Researcher: The target is an Arf-GAP domain-containing protein from Rhodophyta, possibly just one domain of it: MASAPAQTRSKLGTVYDKSQIEQLQAQYLNELRRMYAATKCADCQTRPANWATLKRAAFVCINCAQALRADASNRVKNCLGTYLWHPDEMEIMRNANSTPTQ

The starting binder is a 113-residue nanobody: DVQLQASGGGSVQAGGSLRLSCVASQNISLGYFSGWYRQVPGSQRERVALIYKDYLIYAGSVEGRFTISRDNAKNSIYLQMNNLKPEDSAVYYCRAVDGGDYWGQGTQVTVSS

Modelled complex:
Amino acid sequence: MASAPAQTRSKLGTVYDKSQIEQLQAQYLNELRRMYAATKCADCQTRPANWATLKRAAFVCINCAQALRADASNRVKNCLGTYLWHPDEMEIMRNANSTPTQ
Amino acid sequence: DVQLQASGGGSVQAGGSLRLSCVASQNISLGYFSGWYRQVPGSQRERVALIYKDYLIYAGSVEGRFTISRDNAKNSIYLQMNNLKPEDSAVYYCRAVDGGDYWGQGTQVTVSS
């Protein structure tokens, strides 16, 4: 008898096969690092940003992330491997953080 | 160069309202990723309000004052801007991602005291 596949739910509510998502994490974390390496925290504008708030599709520092976590609607998660990142979350961050060169 | 046509900008006093419209050519879908950005001279374009499928994203500076919406039948997105402030003055651009990355020509919003 086949066991039911484990599932994981994104902060946007989409359900995915957990094993497929786990296979993508190294790629996703490298992709996120490339996005935030060029930015400062969206809230304090002084510290390096390695957390995200999906509510604004923005990168924030750990201190501002901790303040934002008080309200779950901010949908805060770090970009360091503590959380599984999901395709819909990655598409939001990719598209929202792409800036035209011209 | 009319793939996305933005309109509805103008001059308004602080506290006022404006509604921006963006109409996409029929070959461009607004249903995947679309929204509004703004730019003041000398700065990068910044996010204002975006739609990813049905998920809405607002910049913190406009949350509670601006509302983005989409009308698929008219192939249009809108930005209702209430309680406008002088720092909202900018050229507003609409954007759609649909296989390609498309931008409108912009519409000027000027908020005076």

Where does it sit?

Modeller: Numbering each chain sequentially, it covers the target's helical stretch from Asp88 to Asn97, the nearby Lys55 to Ala57 segment, and loop residues including Leu12, Arg75 and Pro100. All structures and binding effects here are calculated, so they would need confirming by experiment.

Researcher: Take the nanobody's Leu50 to Met, in CDR2. The leucine rests against target Ala96.

Modeller: That mutant underperforms in silico. Methionine still reaches Ala96, but binder Tyr32 no longer leans on target Glu91. A flexible, unbranched chain may support the interface less firmly.

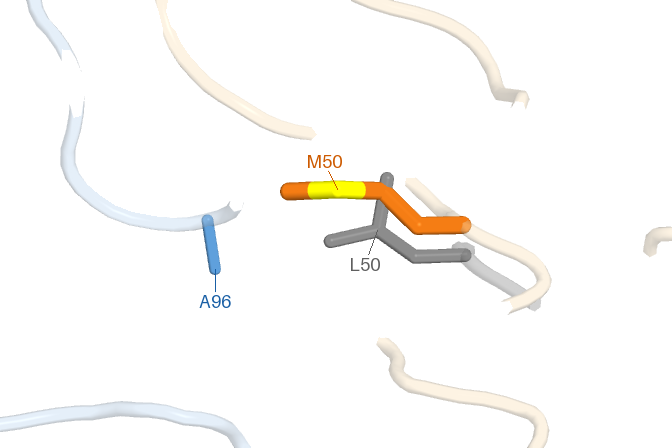
Leu50 to Met beside Ala96, with the old side chain gray, the new one orange and target residues blue. Each close-up shows one of several predicted models, with close polar atoms joined by dashes; the text follows the consensus of the predictions, so the two can differ.

Researcher: What about Tyr52 to Lys? This CDR2 tyrosine lies against target Leu12, Asp88, Glu91 and Ile92, and hydrogen-bonds to Glu91.

Modeller: It comes out far behind in the prediction, with no reliable placement. Despite the nearby acids, a positive charge apparently cannot replace a ring that covers hydrophobic surface.

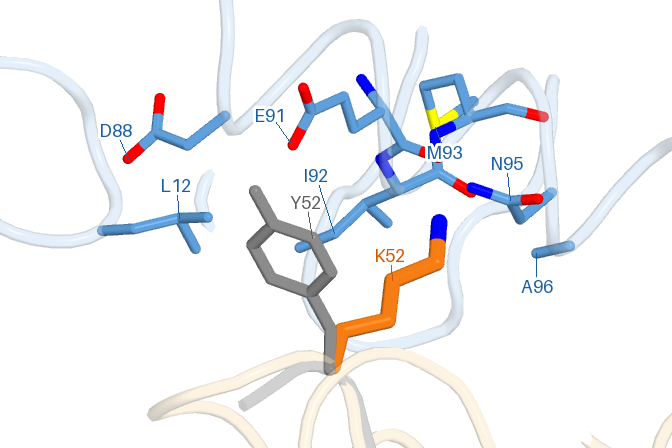
Tyr52 to Lys, laid onto the earlier design's pose, near target Leu12, Asp88, Glu91 and Ile92.

Researcher: And Leu56 to Pro, in CDR2? The leucine has no consistent contact with the target.

Modeller: This one outperforms in silico and becomes the current lead. Proline only grazes target Lys55, while binder Tyr32 gains a hydrogen bond to target Asn95. Proline restricts the backbone, so it may steady CDR2 between binder Tyr55 and Ile57.

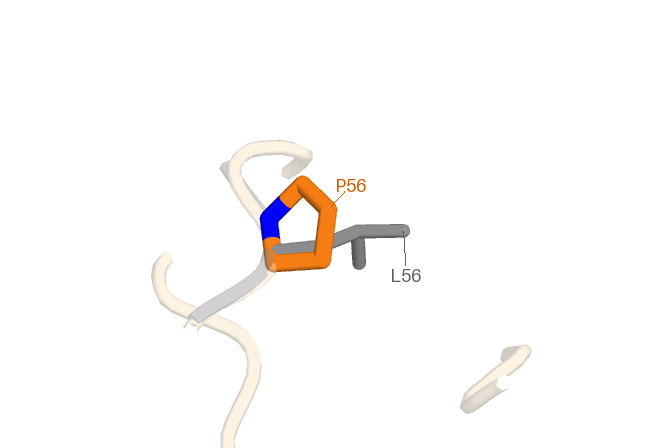
Leu56 to Pro, with no target residue close enough to draw.

Researcher: In CDR1, Phe33 presses against target Asn95 and Ala96. What does Phe33 to Met do?

Modeller: The prediction puts it far behind the current lead, and its position on the target is uncertain. Methionine is hydrophobic too, but probably lacks the flat, rigid face that suits this helix.

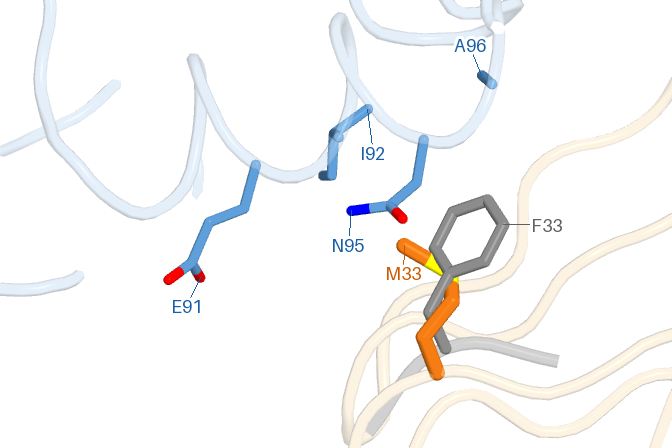
Phe33 to Met near target Glu91, Ile92, Asn95 and Ala96.

Researcher: How does Tyr52 to Trp fare, given the tyrosine's fit against target Leu12 and Ile92 and its bond to Glu91?

Modeller: It underperforms in silico. Tryptophan touches the same residues but loses that hydrogen bond. Binder Tyr55 trades its contact with target Arg75 for a bond to the target's Leu54 backbone, and binder Tyr32 and Arg95 each lose a contact. The larger ring seems to preserve docking while disturbing its neighbours.

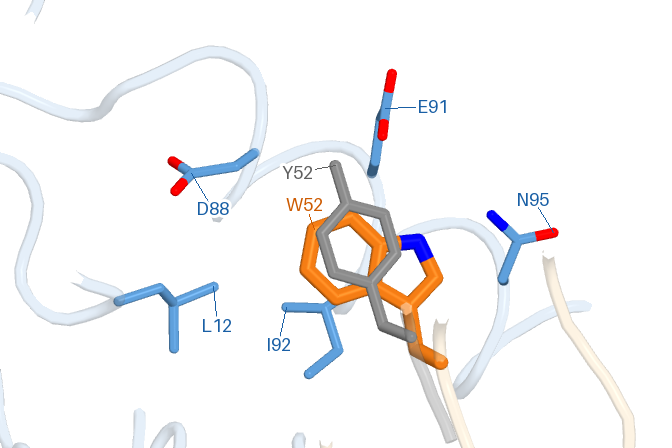
Tyr52 to Trp near target Leu12, Asp88, Glu91 and Ile92.

Researcher: Consider Val97 to Ile in CDR3, where the valine just brushes target Asn95.

Modeller: It comes out about level in the prediction, so valine stays. Isoleucine meets Asn95 more fully, but binder Arg95 loses its hydrogen bond to that residue's backbone. The two effects may cancel.

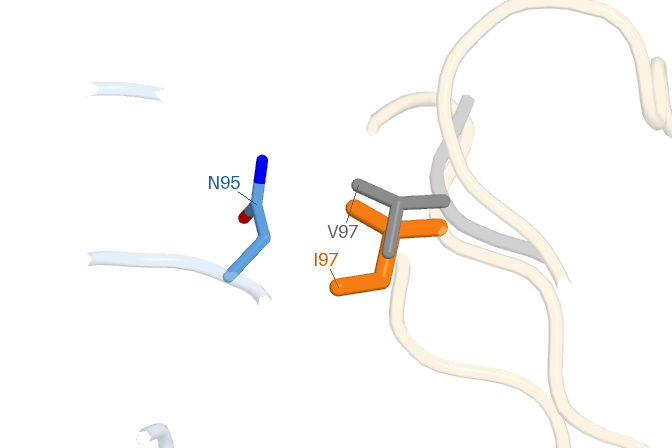
Val97 to Ile beside target Asn95.

Researcher: Ile57, in CDR2, nestles against target Arg56, Ala57 and Ile92. What happens with Ile57 to Phe?

Modeller: The mutant underperforms badly in silico and finds no dependable docking. The ring is probably too bulky for the space between the target's strand and helix.

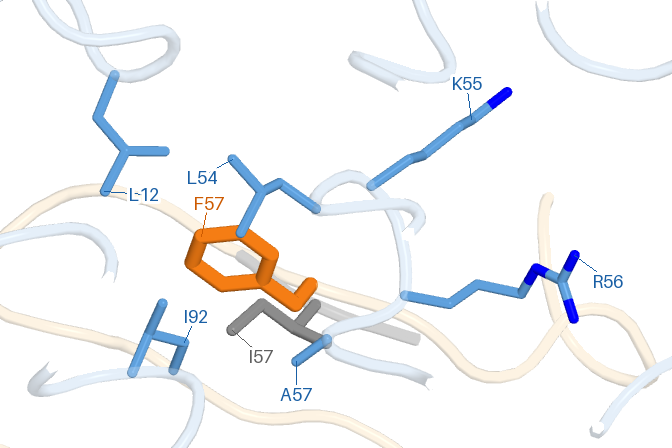
Ile57 to Phe near target Arg56, Ala57 and Ile92.

Researcher: And Ile57 to Leu, against those same residues?

Modeller: It comes out far behind in the prediction. Leucine touches target Lys55 instead, binder Tyr55 loses target Ile92, and binder Arg47 loses a bond to the target's Arg56 backbone. The two side chains are isomers, so isoleucine's branching close to the backbone likely matters.

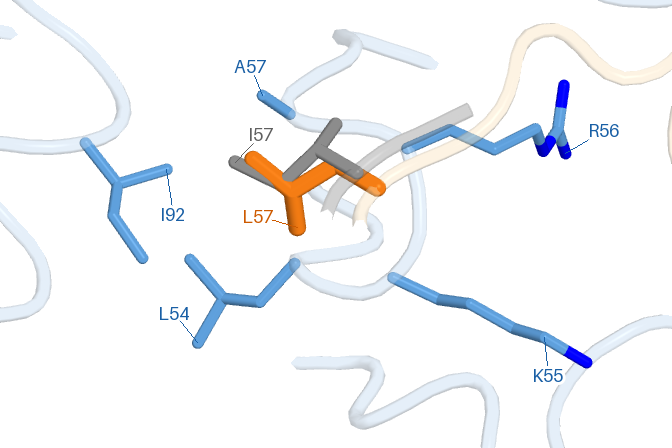
Ile57 to Leu near target Lys55, Arg56, Ala57 and Ile92.

Researcher: What about Tyr32 to Asp together with Phe33 to Ser? In CDR1, the tyrosine touches target Glu91 and bonds to Asn95, while the phenylalanine covers Asn95 and Ala96.

Modeller: In silico the pair underperforms by a wide margin, without a settled binding mode. Both rings are gone and an acid is introduced near Glu91. Either could hurt, and their shares can't be separated.

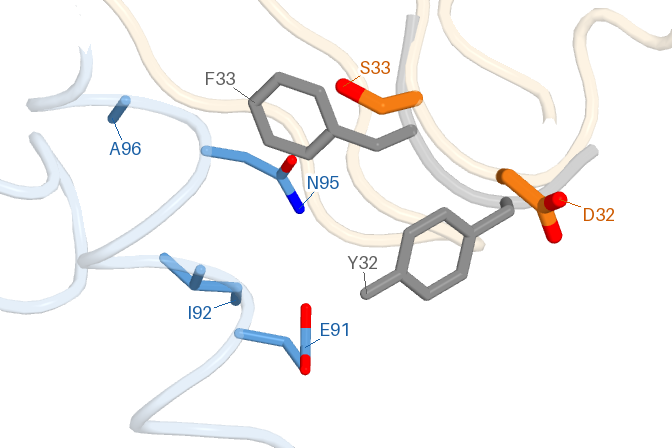
Tyr32 to Asp and Phe33 to Ser near target Glu91, Ile92, Asn95 and Ala96.

Researcher: Take Tyr52 to Leu, replacing the ring that spans target Leu12, Asp88, Glu91 and Ile92.

Modeller: That lands far behind in the prediction, with its placement unresolved. Hydrophobicity alone seems insufficient, since leucine offers neither the aromatic face nor the hydroxyl.

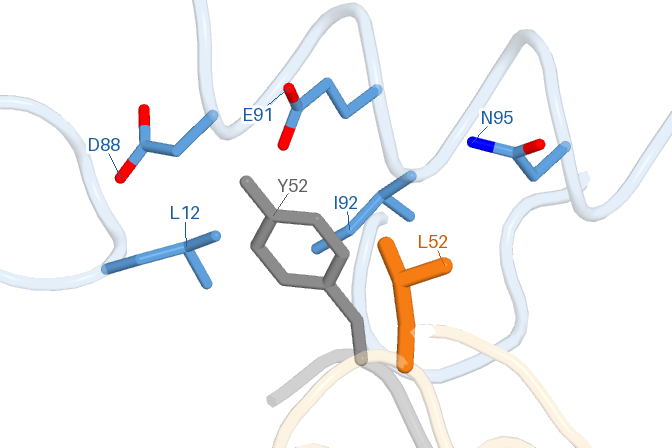
Tyr52 to Leu near target Leu12, Asp88, Glu91 and Ile92.

Researcher: How about Ile57 to Tyr with Asp101 to Met? The isoleucine meets target Arg56, Ala57 and Ile92, whereas the CDR3 aspartate has no lasting contact.

Modeller: The mutant underperforms heavily in silico, and no trustworthy complex emerges. Crowding at position 57 would match the phenylalanine result, though the methionine may contribute.

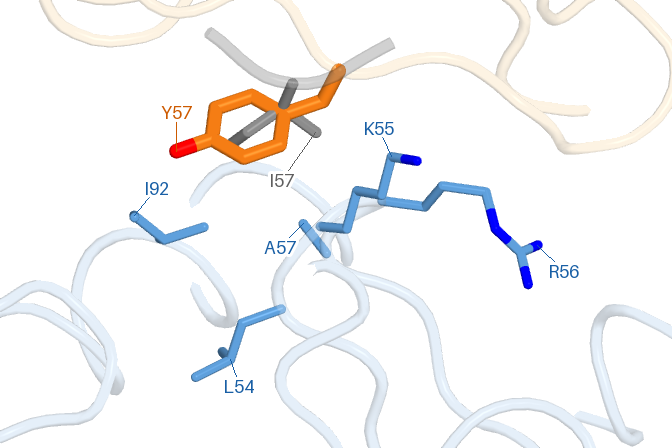
Ile57 to Tyr near target Arg56, Ala57 and Ile92.

Researcher: And Tyr32 to Glu by itself, where the ring meets target Glu91 and bonds to Asn95?

Modeller: It comes out behind in the prediction. Glutamate keeps no stable contact, although binder Arg47 now touches target Ala57. Losing the ring and placing like charges together probably both cost something.

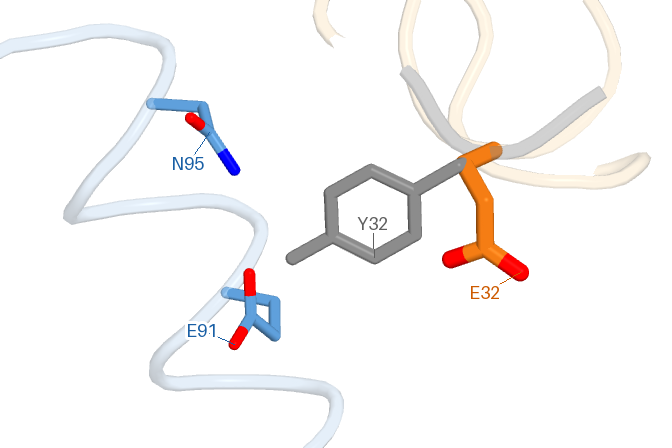
Tyr32 to Glu near target Glu91 and Asn95.

Researcher: Consider Ile28 to Leu with Tyr58 to Glu. The CDR1 isoleucine has no regular target contact, and the CDR2 tyrosine only skims target Lys55 and Arg56.

Modeller: Together they outperform in silico, and the current lead now carries both alongside Pro56. Leu28 remains out of contact. Glu58 lies against target Lys55, forming a salt bridge and a backbone-to-backbone hydrogen bond, while binder Glu63 gives up its own bridge to that lysine. Binder Arg47 gains a bond to target Asn97. An acid beside this basic loop is a plausible explanation, but neither mutation is isolated.

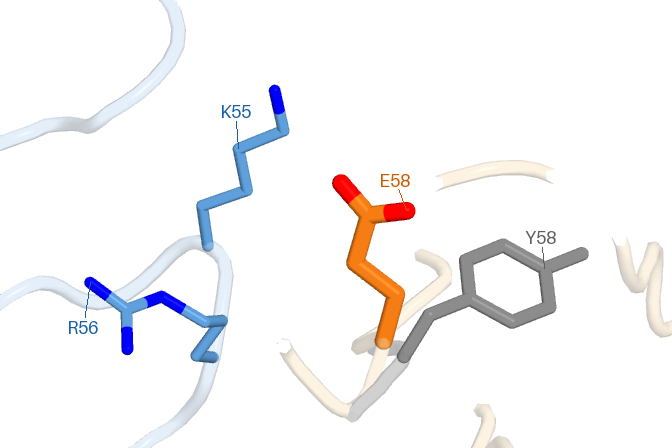
Tyr58 to Glu beside target Lys55 and Arg56.

Researcher: What of Tyr52 to Arg with Tyr55 to Trp, both in CDR2? Each tyrosine touches target Leu12 and Ile92. Tyr52 also meets Asp88 and bonds to Glu91, and Tyr55 bonds to Arg75.

Modeller: The prediction leaves this mutant far behind and cannot place it with confidence. Arginine may share lysine's difficulty at position 52, but the tryptophan's part is unknown.

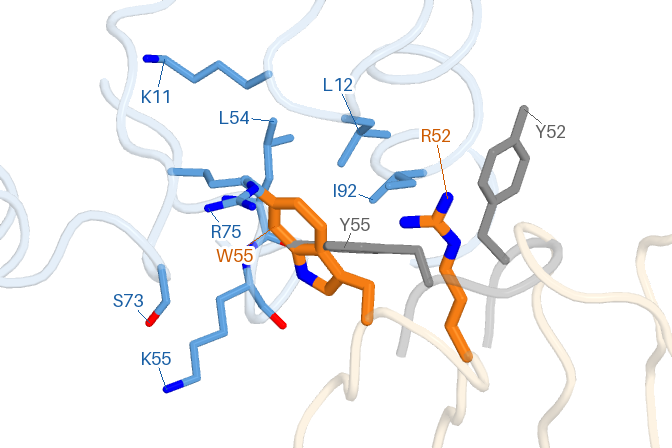
Tyr52 to Arg and Tyr55 to Trp near target Leu12, Arg75 and Ile92.

Researcher: And Lys53 to Tyr? That CDR2 lysine makes no persistent target contact.

Modeller: It comes out ahead in the prediction and joins the current lead. The tyrosine makes no persistent contact either, and binder Glu58 fits less closely against target Lys55. The contacts don't explain the gain.

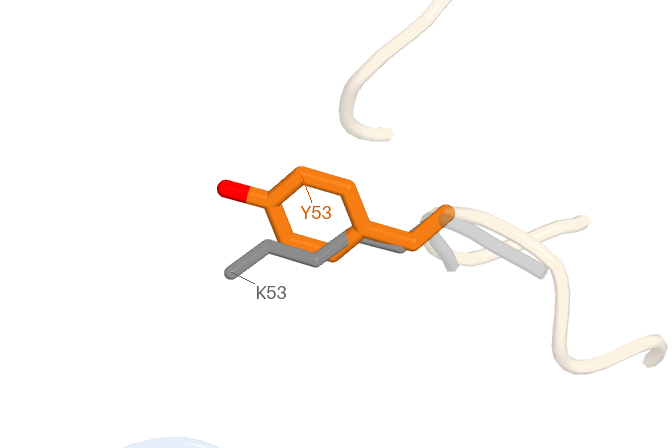
Lys53 to Tyr, with no target residue near enough to show.

Researcher: What about Glu58 to Tyr with Val97 to Ile? The glutamate shares a backbone hydrogen bond with target Lys55, and the valine lightly touches target Asn95.

Modeller: They underperform severely in silico. Tyr58 merely skims Lys55 and Arg56, while Ile97 sits against Asn95. Binder Glu63 regains its salt bridge, but binder Tyr32 and Arg47 lose contacts with the target's helix. Ile97 was neutral in an earlier background, which suggests, without proving, that removing Glu58 is the larger cost.

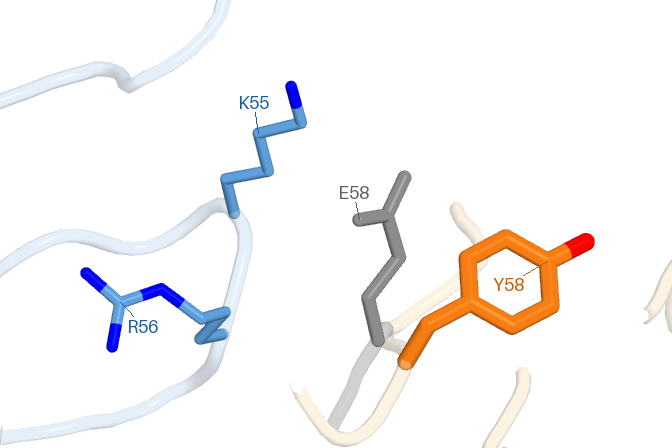
Glu58 to Tyr beside target Lys55 and Arg56.

Researcher: Which design is best overall?

Modeller: The one with Ile28 to Leu, Lys53 to Tyr, Leu56 to Pro and Tyr58 to Glu. It comes out far ahead of the start in the prediction, with a confidently modelled interface: DVQLQASGGGSVQAGGSLRLSCVASQNLSLGYFSGWYRQVPGSQRERVALIYYDYPIEAGSVEGRFTISRDNAKNSIYLQMNNLKPEDSAVYYCRAVDGGDYWGQGTQVTVSS

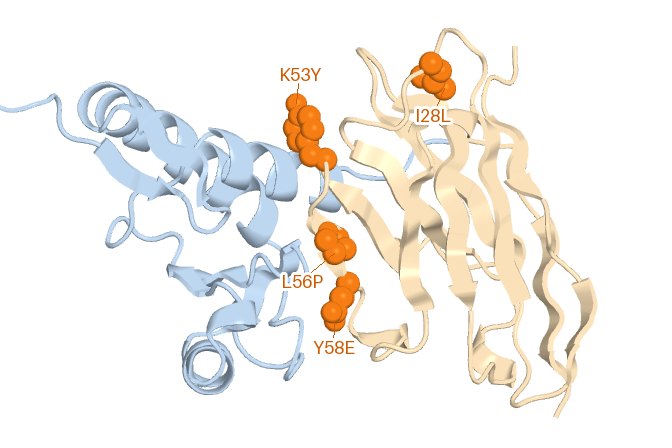
The whole final complex, with the target pale blue, the binder pale orange and the side chains that differ from the start as orange spheres.

Researcher: So what does this target want from a binder?

Modeller: The predictions favor aromatic rings along its helix: binder Tyr52 covering target Leu12 and Ile92 while bonding to Glu91, Phe33 over Asn95 and Ala96, and Tyr32 reaching Glu91 and Asn95. They favor isoleucine at binder position 57, against target Arg56, Ala57 and Ile92, and leucine at 50, over Ala96. Binder Tyr55, Arg47, Arg95 and Trp103 complete the modelled interface, though none is varied alone.

At the edge, they favor Pro56, Tyr53 and probably Glu58, whose lasting link to target Lys55 is through the backbone. They disfavor acids at binder position 32, losing the ring at 33, basic or aliphatic residues at 52, and rings at 57. Even conservative swaps, such as tryptophan at 52 or leucine at 57, are predicted to weaken binding.